# Substitutions in a minibinder against an anti-sigma-factor antagonist

The target is an anti-sigma-factor antagonist from Methanoregulaceae.

Target sequence: MDLPETTFTLTVAKHDTAAILSVKGRIDATTAGEFEGAINSHIGMGERQIILDLSGLAYISSGGLRVLLATAKKLHSNGDRFVLCGLSVEVQKVMNLAGFTTIFSIYATVSDALAAVSSPK

Starting binder, our first template: PSIEYLRTLTLDELFALRREEYAIYQGLFSEFASKHRGIRDDTDEVIEQIMRKLKILFDIGAVIKEKLAQ

In silico complex, binder last:
């Protein structure tokens, strides 16, 4: 096991005009601030399209959900794209209950998300 | 409401409470969505209100799950 299950990591890969931010571990009260800081850092670099890959995410707290809302507000005001992918069954249930599917574009995989942001519609 | 209080409710009461709280939540969420078409305003307060209601909804769901597991 190269990474502890209780830690948070975020990695970035660029693909054309999109940045893929891949999260691993848990987003809880102790890591939500680091999660927000990492996202905001990449927004500040002028990325027009951000794909948040949550396939490695085991858990997201209410603090993590707050970060998603704040990110959506920030990118929406700039006309930028912010899409999610790879949600676990548990995280998907939370997103559905909260109604986040009405404002977030959520895809099954990174490949699906990349295809979507490559389409002009 | 505290999670201890929620545990004192019946399943029917919990479902009714969730319905009421979700309606309030949807109103806040709609307000948030309408206020983000342009420039920054006091939407951080709306986000805080949204997150407070969402916590209540999550706690209700957790207690329902506890009761159904028995």
């Amino acid at each position: 096991m190269d990474l502890p299950e209780t830690t948070f990591t975020l990695t970035v890969a660029k693909h054309d005009t999109a940045a893929i931010l891949s999260v691993k571990g848990r987003i809880d009260a102790t890591t939500a601030g680091e999660f927000e800081g990492a996202i905001n850092s990449h927004i500040g670099m002028g990325e027009r399209q951000i794909i948040l890959d949550l396939s490695g995410l085991a858990y997201i707290s209410s603090g993590g959900l707050r970060v998603l809302l704040a990110t959506a507000k920030k990118l929406h005001s700039n006309g930028d794209r912010f899409v999610l992918c790879g949600l676990s069954v548990e995280v998907q249930k939370v997103m559905n209950l909260a109604g986040f599917t009405t404002i977030f574009s959520i895809y099954a995989t990174v490949s699906d998300a990349l295809a979507a942001v490559s389409s002009p519609k | 409401p505290s999670i201890e209080y929620l545990r004192t409710l019946t399943l029917d009461e919990l479902f009714a409470l969730r319905r009421e709280e979700y309606a309030i939540y949807q109103g806040l969420f709609s307000e948030f969505a309408s206020k983000h078409r342009g420039i920054r305003d006091d939407t951080d307060e709306v986000i805080e209100q949204i997150m407070r209601k969402l916590k209540i909804l999550f706690d209700i769901g957790a207690v329902i799950k506890e009761k159904l597991a028995q």

All structures and binding effects here come from computation rather than measurement.

## Round 1: F29L, D44N and I47S

Do F29L, D44N and I47S together reduce the binder's affinity for the target?

Result: No, predicted affinity stays about the same, and we keep the template. There, binder Phe29 rests against target Gly99, Phe100 and Ile103, binder Asp44 forms a salt bridge with target Lys73, and binder Ile47 only grazes the surface. The variant cannot be placed reliably, so we cannot conclude that these contacts are dispensable.

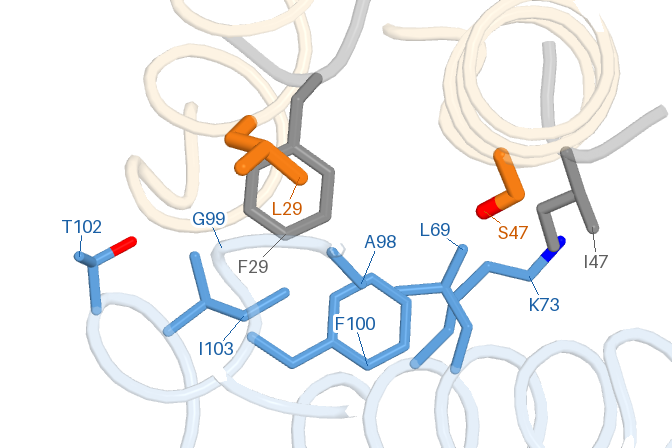
F29L and I47S near target Lys73, Phe100 and Ile103, with old side chains gray, new ones orange and target residues blue. These views use one predicted model apiece and draw its polar contacts as dashes; the text counts only contacts that most of the models share.

## Round 2: Y5E

Does the binder bind better with Y5E?

Result: No, predicted binding is about the same, so the template stays. Position 5 lies in the binder's first helix, where neither tyrosine nor glutamate makes lasting contact with the target.

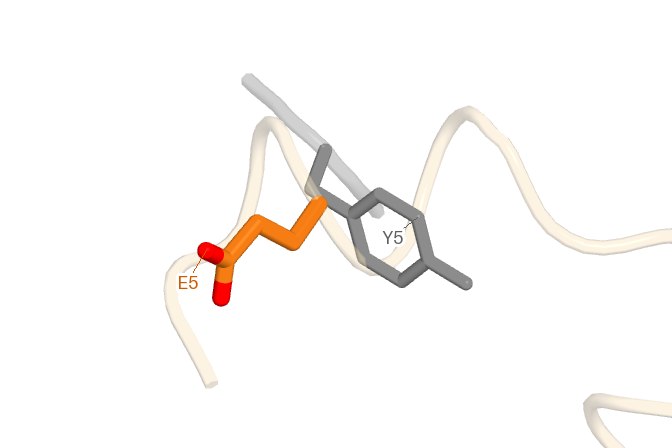
Y5E, with no target residue near enough to draw.

## Round 3: Y25F, M51F and F58W

What is your best estimate: do Y25F, M51F and F58W strengthen, weaken or preserve binding?

Result: They weaken it, by this estimate, and are dropped. Binder Tyr25 hydrogen-bonds to the backbone of target Ala98, and phenylalanine lacks its hydroxyl. Binder Met51 and Phe58 both lie against target Leu65, where larger side chains may crowd. Without a dependable pose, we cannot single out a cause.

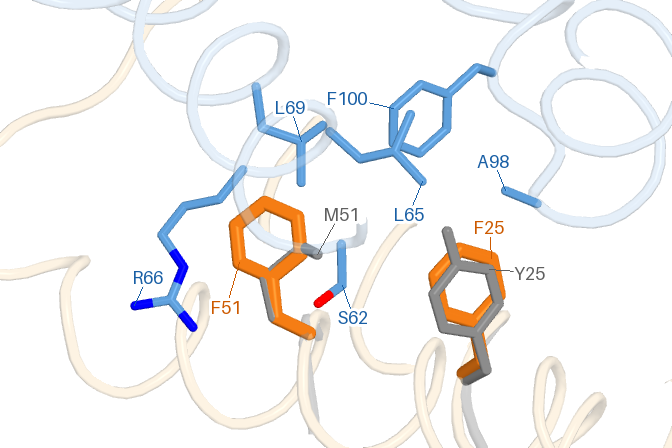
M51F and Y25F laid onto the template's pose, near target Leu65, Arg66 and Ala98.

## Round 4: F29Y, R37Q and L54E

Would you call F29Y, R37Q and L54E a favourable combination?

Result: No, it is predicted to be unfavourable, and the template stands. Binder Phe29 and Leu54 cover nonpolar surface at target Phe100 and Ala98 respectively, which may suit an added hydroxyl or charge poorly. Binder Arg37 only brushes target His76. The variant's own contacts are uncertain.

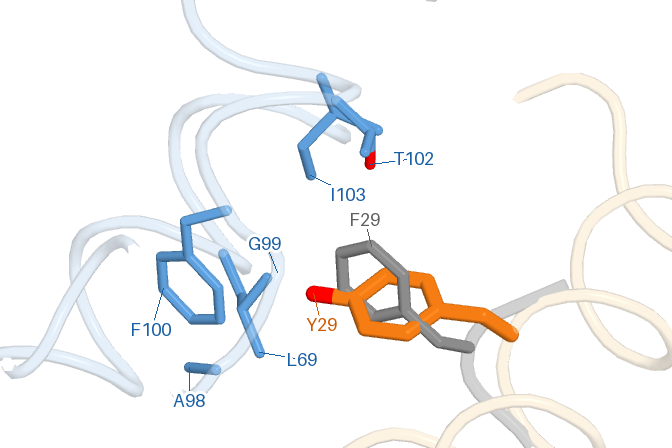
F29Y laid onto the template's pose, near target Gly99, Phe100 and Ile103.

## Round 5: E48I, L54V and F58Y

Do E48I, L54V and F58Y reduce affinity?

Result: Yes, predicted affinity falls, so we leave them behind. Isoleucine cannot replace binder Glu48 in its salt bridge with target Arg66, valine has less reach toward target Ala98, and tyrosine adds a hydroxyl to a ring lying against target Leu65, Val94 and Leu97. Any could contribute, and no trustworthy pose emerges.

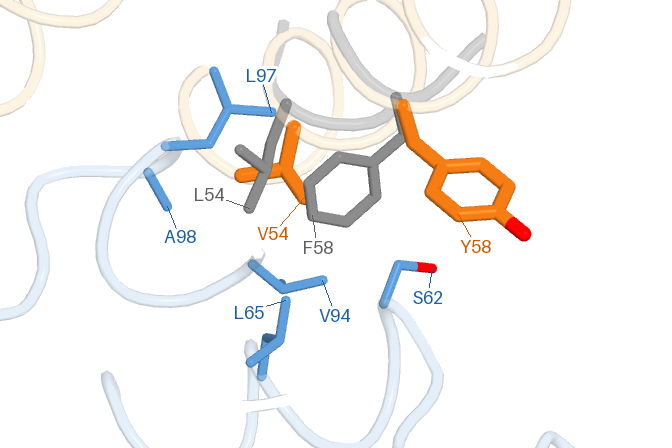
F58Y and L54V laid onto the template's pose, near target Leu65, Val94 and Ala98.

## Round 6: L54Q

Does the binder bind better with L54Q alone?

Result: No, it is predicted to bind worse, and leucine stays. Binder Leu54, in the third helix, sits against target Ala98, whereas the variant finds no reliable placement. A polar amide is probably a poor replacement for leucine's hydrocarbon on this surface.

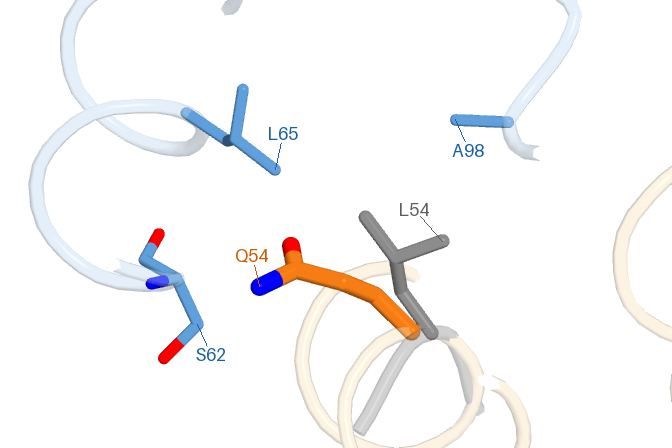
L54Q laid onto the template's pose, near target Ser62, Leu65 and Ala98.

## Round 7: F58Y

Would you expect F58Y by itself to strengthen, weaken or preserve binding?

Result: It preserves it, by this estimate, and the template is unchanged. The ring loses its steady contact with target Leu65, Val94 and Leu97, and binder Thr43 leaves target Lys73. Perhaps in compensation, binder Asp41 gains a backbone hydrogen bond with that lysine and binder Ile47 meets target Ala70.

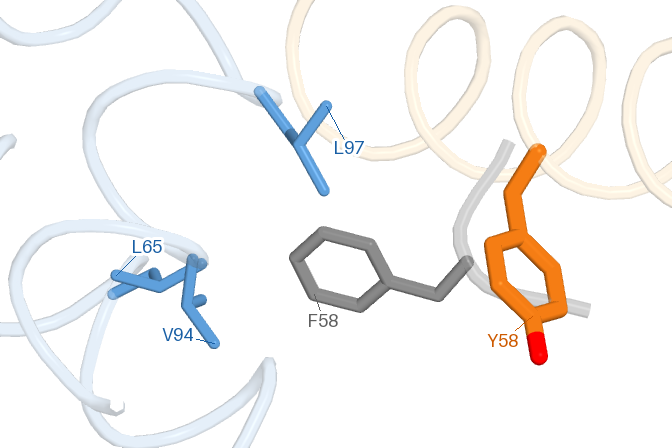
F58Y with target Leu65, Val94 and Leu97.

## Round 8: R37Q

Is R37Q a favourable change for binding?

Result: It is predicted to be neutral and is not carried forward. Binder Arg37, in the second helix, only skims target His76, so little seems lost when glutamine makes no lasting contact.

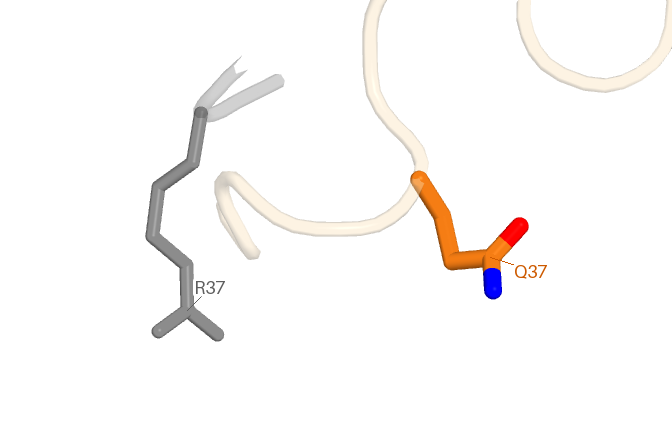
R37Q, with the old binder laid onto the new pose and no target residue close enough to draw.

## Round 9: H36L

Does H36L reduce affinity?

Result: No, modelled affinity is about unchanged, and we keep histidine. Both residues make a backbone hydrogen bond with target His76. Leucine also leans against target Lys73 and His76, but that extra packing brings no evident gain.

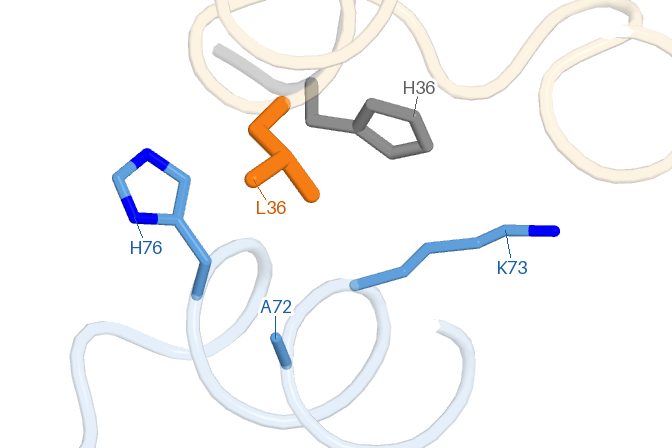
H36L with target Ala72, Lys73 and His76.

## Round 10: Y22K, R37E and R40Q

Does the binder bind better with Y22K, R37E and R40Q?

Result: No, computed binding is about the same, and the template holds. Binder positions 22 and 37 give up faint contacts with target Leu97 and His76. In the binder's loop, Gln40 makes a backbone hydrogen bond with target Lys73, which arginine only brushed. These peripheral positions seem to tolerate the combined changes in charge.

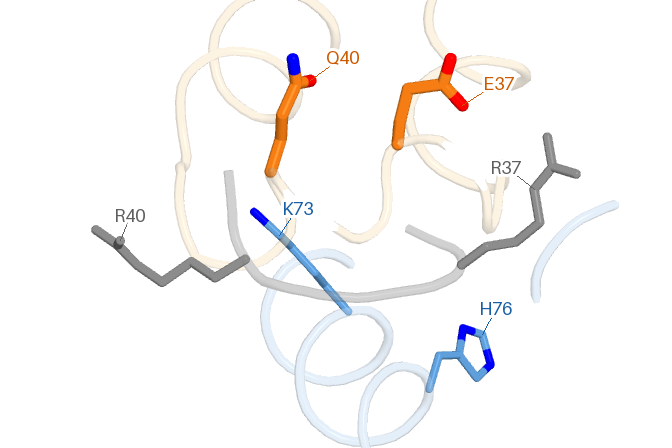
R40Q and R37E with target Lys73 and His76.

## Round 11: Y22F, F32L and E48G

By your estimate, do Y22F, F32L and E48G strengthen, weaken or preserve binding?

Result: They weaken it, in this prediction, and are set aside. Binder Tyr22 hardly reaches target Leu97, but binder Phe32 covers target Leu69 and binder Glu48 pairs with target Arg66. Losing that ring or charge could matter, as could glycine's tendency to loosen helices. The variant's pose is too uncertain to tell.

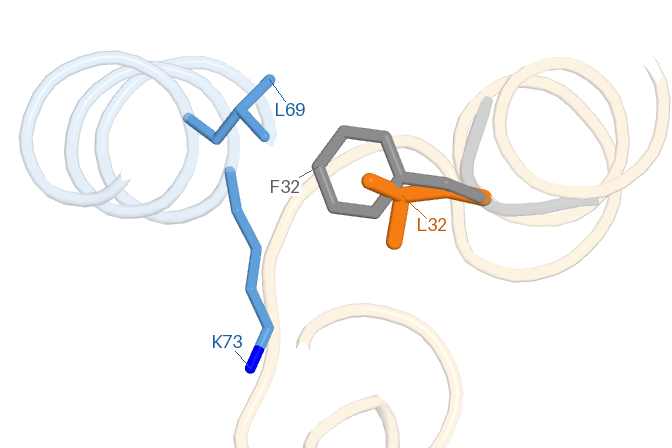
F32L laid onto the template's pose, near target Leu69 and Lys73.

## Round 12: A33V

Could you say whether A33V is a favourable change?

Result: Yes, it is predicted to be strongly favourable, and this variant becomes the template. Binder Ala33, in the second helix, has no steady partner, while valine just reaches target Ile103. Elsewhere, binder Tyr22 gains a hydrogen bond to the backbone of target Leu97, and binder Ile39 settles against target Ala72 and Lys73, although binder Thr43 eases off that lysine. Valine's light touch hardly explains so large a gain, which may reflect better seating of the whole binder.

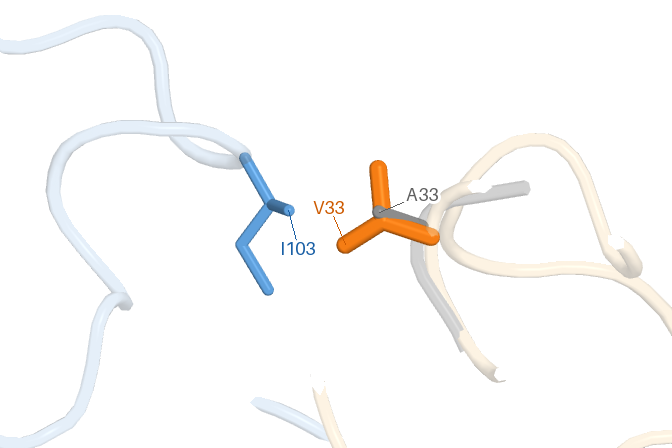
A33V beside target Ile103, with the old binder laid onto the new pose.

## Round 13: F29L

Does F29L reduce this template's affinity?

Result: No, predicted affinity stays much as it is, and we retain phenylalanine. Leucine still touches target Gly99 and Ile103 but loses Phe100. The pose shifts, giving up contacts that include binder Tyr22's hydrogen bond, while binder Phe32, Val33 and His36 settle onto target Leu69, Ile103 and Lys73 respectively. The gains may offset the losses.

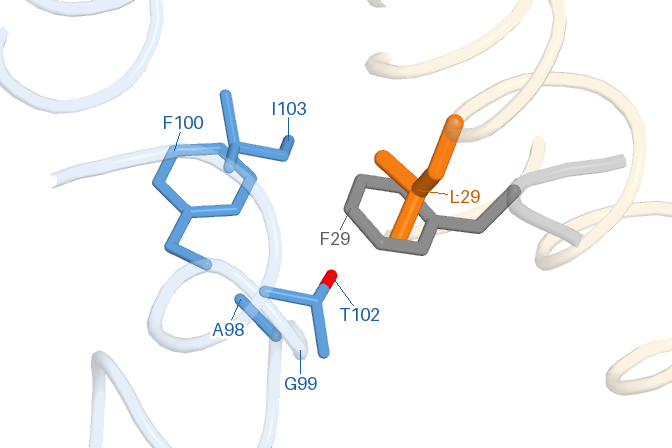
F29L with target Gly99, Phe100 and Ile103.

## Round 14: T43S

Does the binder bind better with T43S?

Result: No, modelled binding is worse, so the template stays. Binder Thr43, in the third helix, grazes target Lys73, and serine makes a backbone hydrogen bond with it. The pose also shifts: binder Phe32 and His36 gain packing, but the Tyr22 hydrogen bond and Ile39 packing that arrived with A33V disappear. Those losses may outweigh the new contacts.

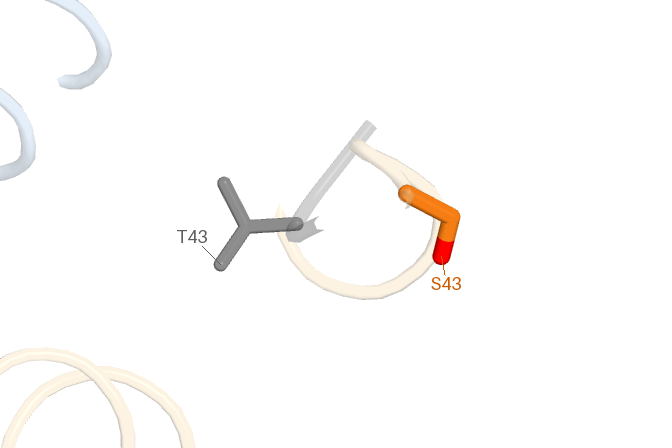
T43S, with the old binder laid onto the new pose and no target residue within drawing range.

## Round 15: I39K, T43S and M51E

Do you expect I39K, T43S and M51E to strengthen, weaken or preserve binding?

Result: They strengthen it greatly, by this estimate, and all three enter the template. Binder Met51 lies against target Ser62, Leu65 and Arg66. Glutamate trades Leu65 for target Gly63 and forms a salt bridge with Arg66, while binder Glu48 loses its own. Binder Ser43 touches and hydrogen-bonds to target Lys73, whereas binder Lys39 gives up isoleucine's contacts with target Ala72, Lys73 and His76. Binder Phe32 and His36 gain packing as Leu54 and Phe58 lose some. The relocated salt bridge is a plausible contributor, but this round cannot divide the credit.

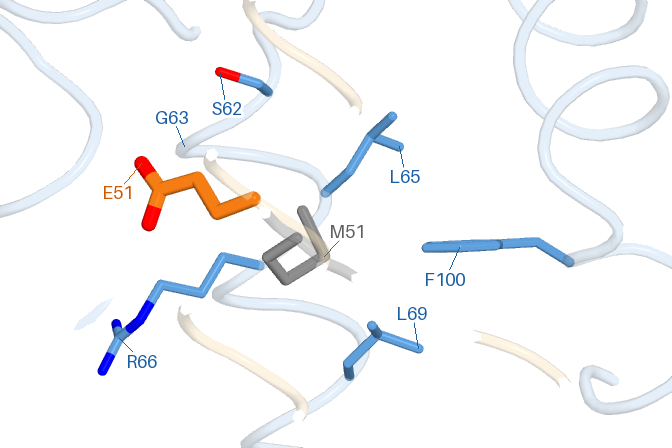
M51E with target Ser62, Gly63, Leu65 and Arg66.

## Round 16: L54Y

Would you judge L54Y a favourable change?

Result: No, it is predicted to be highly unfavourable, and we discard it. Binder Leu54 now nestles against target Ser62 and Leu65, while the tyrosine variant has no convincing pose. A bulky ring with a polar tip probably does not fit the space that leucine fills.

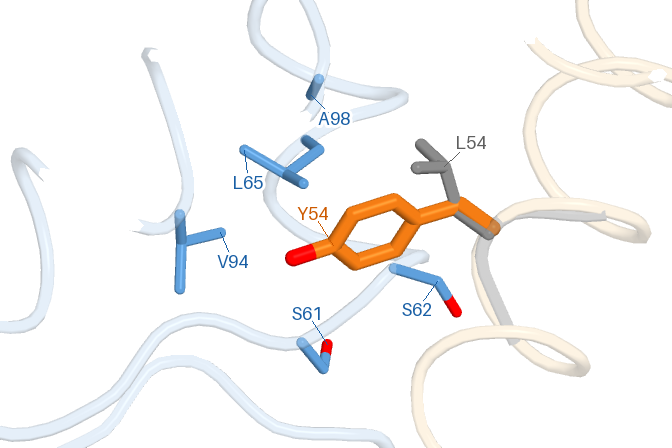
L54Y laid onto the template's pose, near target Ser62, Leu65 and Val94.

## Round 17: F32L

Does F32L alone reduce affinity?

Result: Yes, it reduces predicted affinity, so phenylalanine stays. Binder Phe32 spans target Leu69 and Ile103, but leucine reaches only Leu69. Binder His36 and Ser43 also lose their packing against target Lys73. The broader ring apparently bridges this nonpolar patch better.

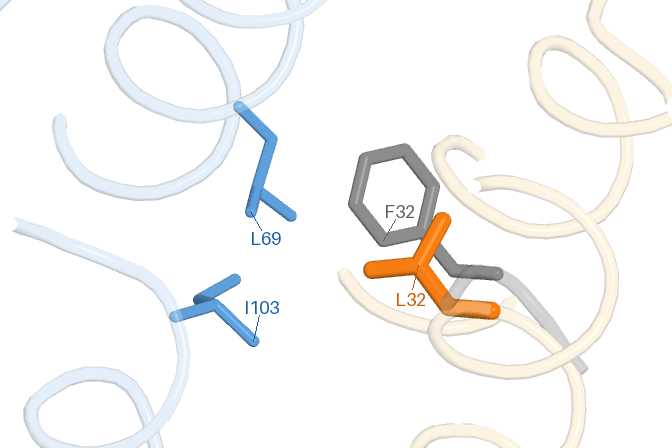
F32L with target Leu69 and Ile103.

## Round 18: E51N

Does the binder bind better with E51N?

Result: No, it is expected to bind worse, and we keep glutamate. The shorter, neutral asparagine still touches target Arg66, but loses the salt bridge and the contacts with target Ser62 and Gly63. Binder Ile47 and Phe58 also change partners. Charge and reach may both matter here.

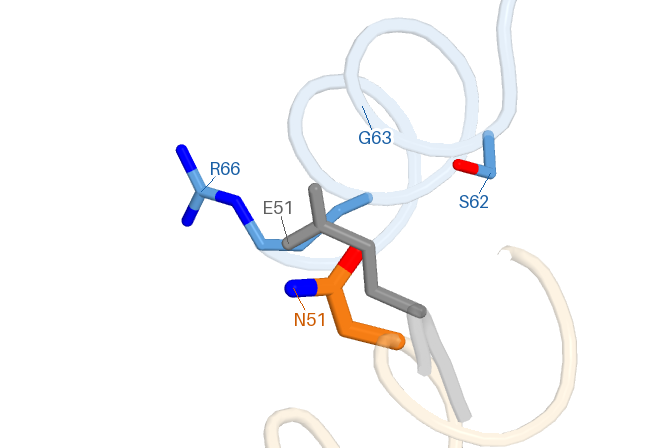
E51N with target Ser62, Gly63 and Arg66.

## Round 19: H36F

What is your estimate for H36F: does it strengthen, weaken or preserve binding?

Result: It strengthens it, by this estimate, and joins the template. Binder His36 rests against target Lys73 and His76. Phenylalanine keeps both, extends to target Ala72 and Ile103, and makes a backbone hydrogen bond with His76. Binder Arg37 and Asp41 gain backbone hydrogen bonds with target Thr102 and Lys73 respectively, though binder Ser43 loses its packing. A large nonpolar ring may cover this patch better than leucine, which is neutral on the starting template.

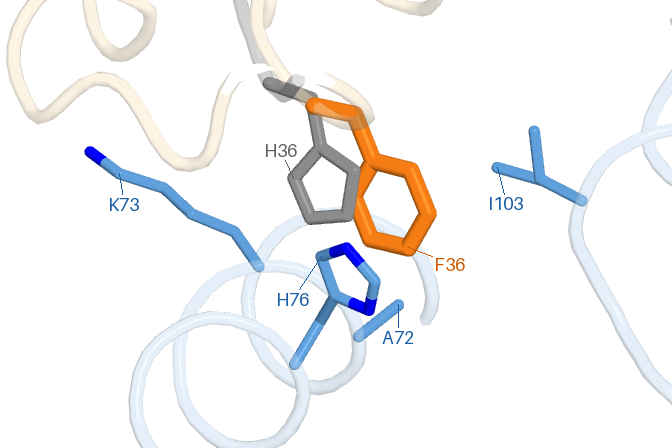
H36F with target Ala72, Lys73, His76 and Ile103.

## The design with A33V, H36F, I39K, T43S and M51E

The round 19 variant is the best overall, predicted to bind far better than the starting design, with a confidently modelled interface.

Final sequence: PSIEYLRTLTLDELFALRREEYAIYQGLFSEFVSKFRGKRDDSDEVIEQIERKLKILFDIGAVIKEKLAQ

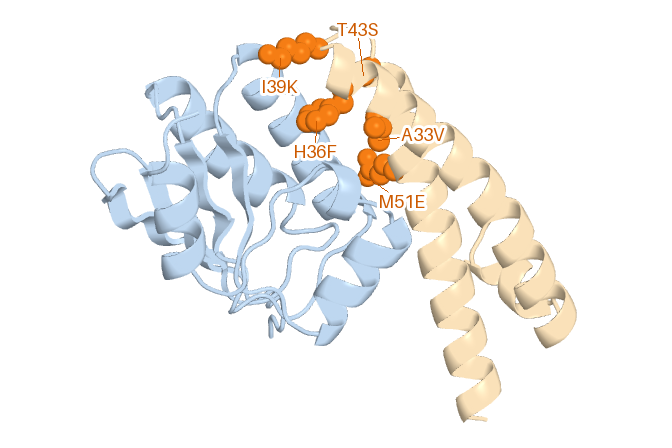
The final complex, with the target pale blue, the binder pale orange and side chains that differ from the start as orange spheres.

## What does this target want from a binder?

Along the binder's second helix, the predictions favor nonpolar side chains facing target Leu69, Ala72, Phe100 and Ile103: phenylalanine at 32 and 36, valine at 33, and phenylalanine or leucine at 29. Binder Tyr22 and Tyr25 add hydrogen bonds to the target backbone at Leu97 and Ala98, though neither is tested alone.

Along the third helix, they favor glutamate at 51, long enough to pair with target Arg66, and leucine at 54 against target Ser62 and Leu65. Binder Asp44 pairs with target Lys73, and binder Phe58 covers target Leu65 and Val94, although the starting template tolerates tyrosine there.

The predictions argue against polar or bulky replacements at binder position 54, leucine at 32, a short neutral residue at 51, and T43S without its accompanying substitutions.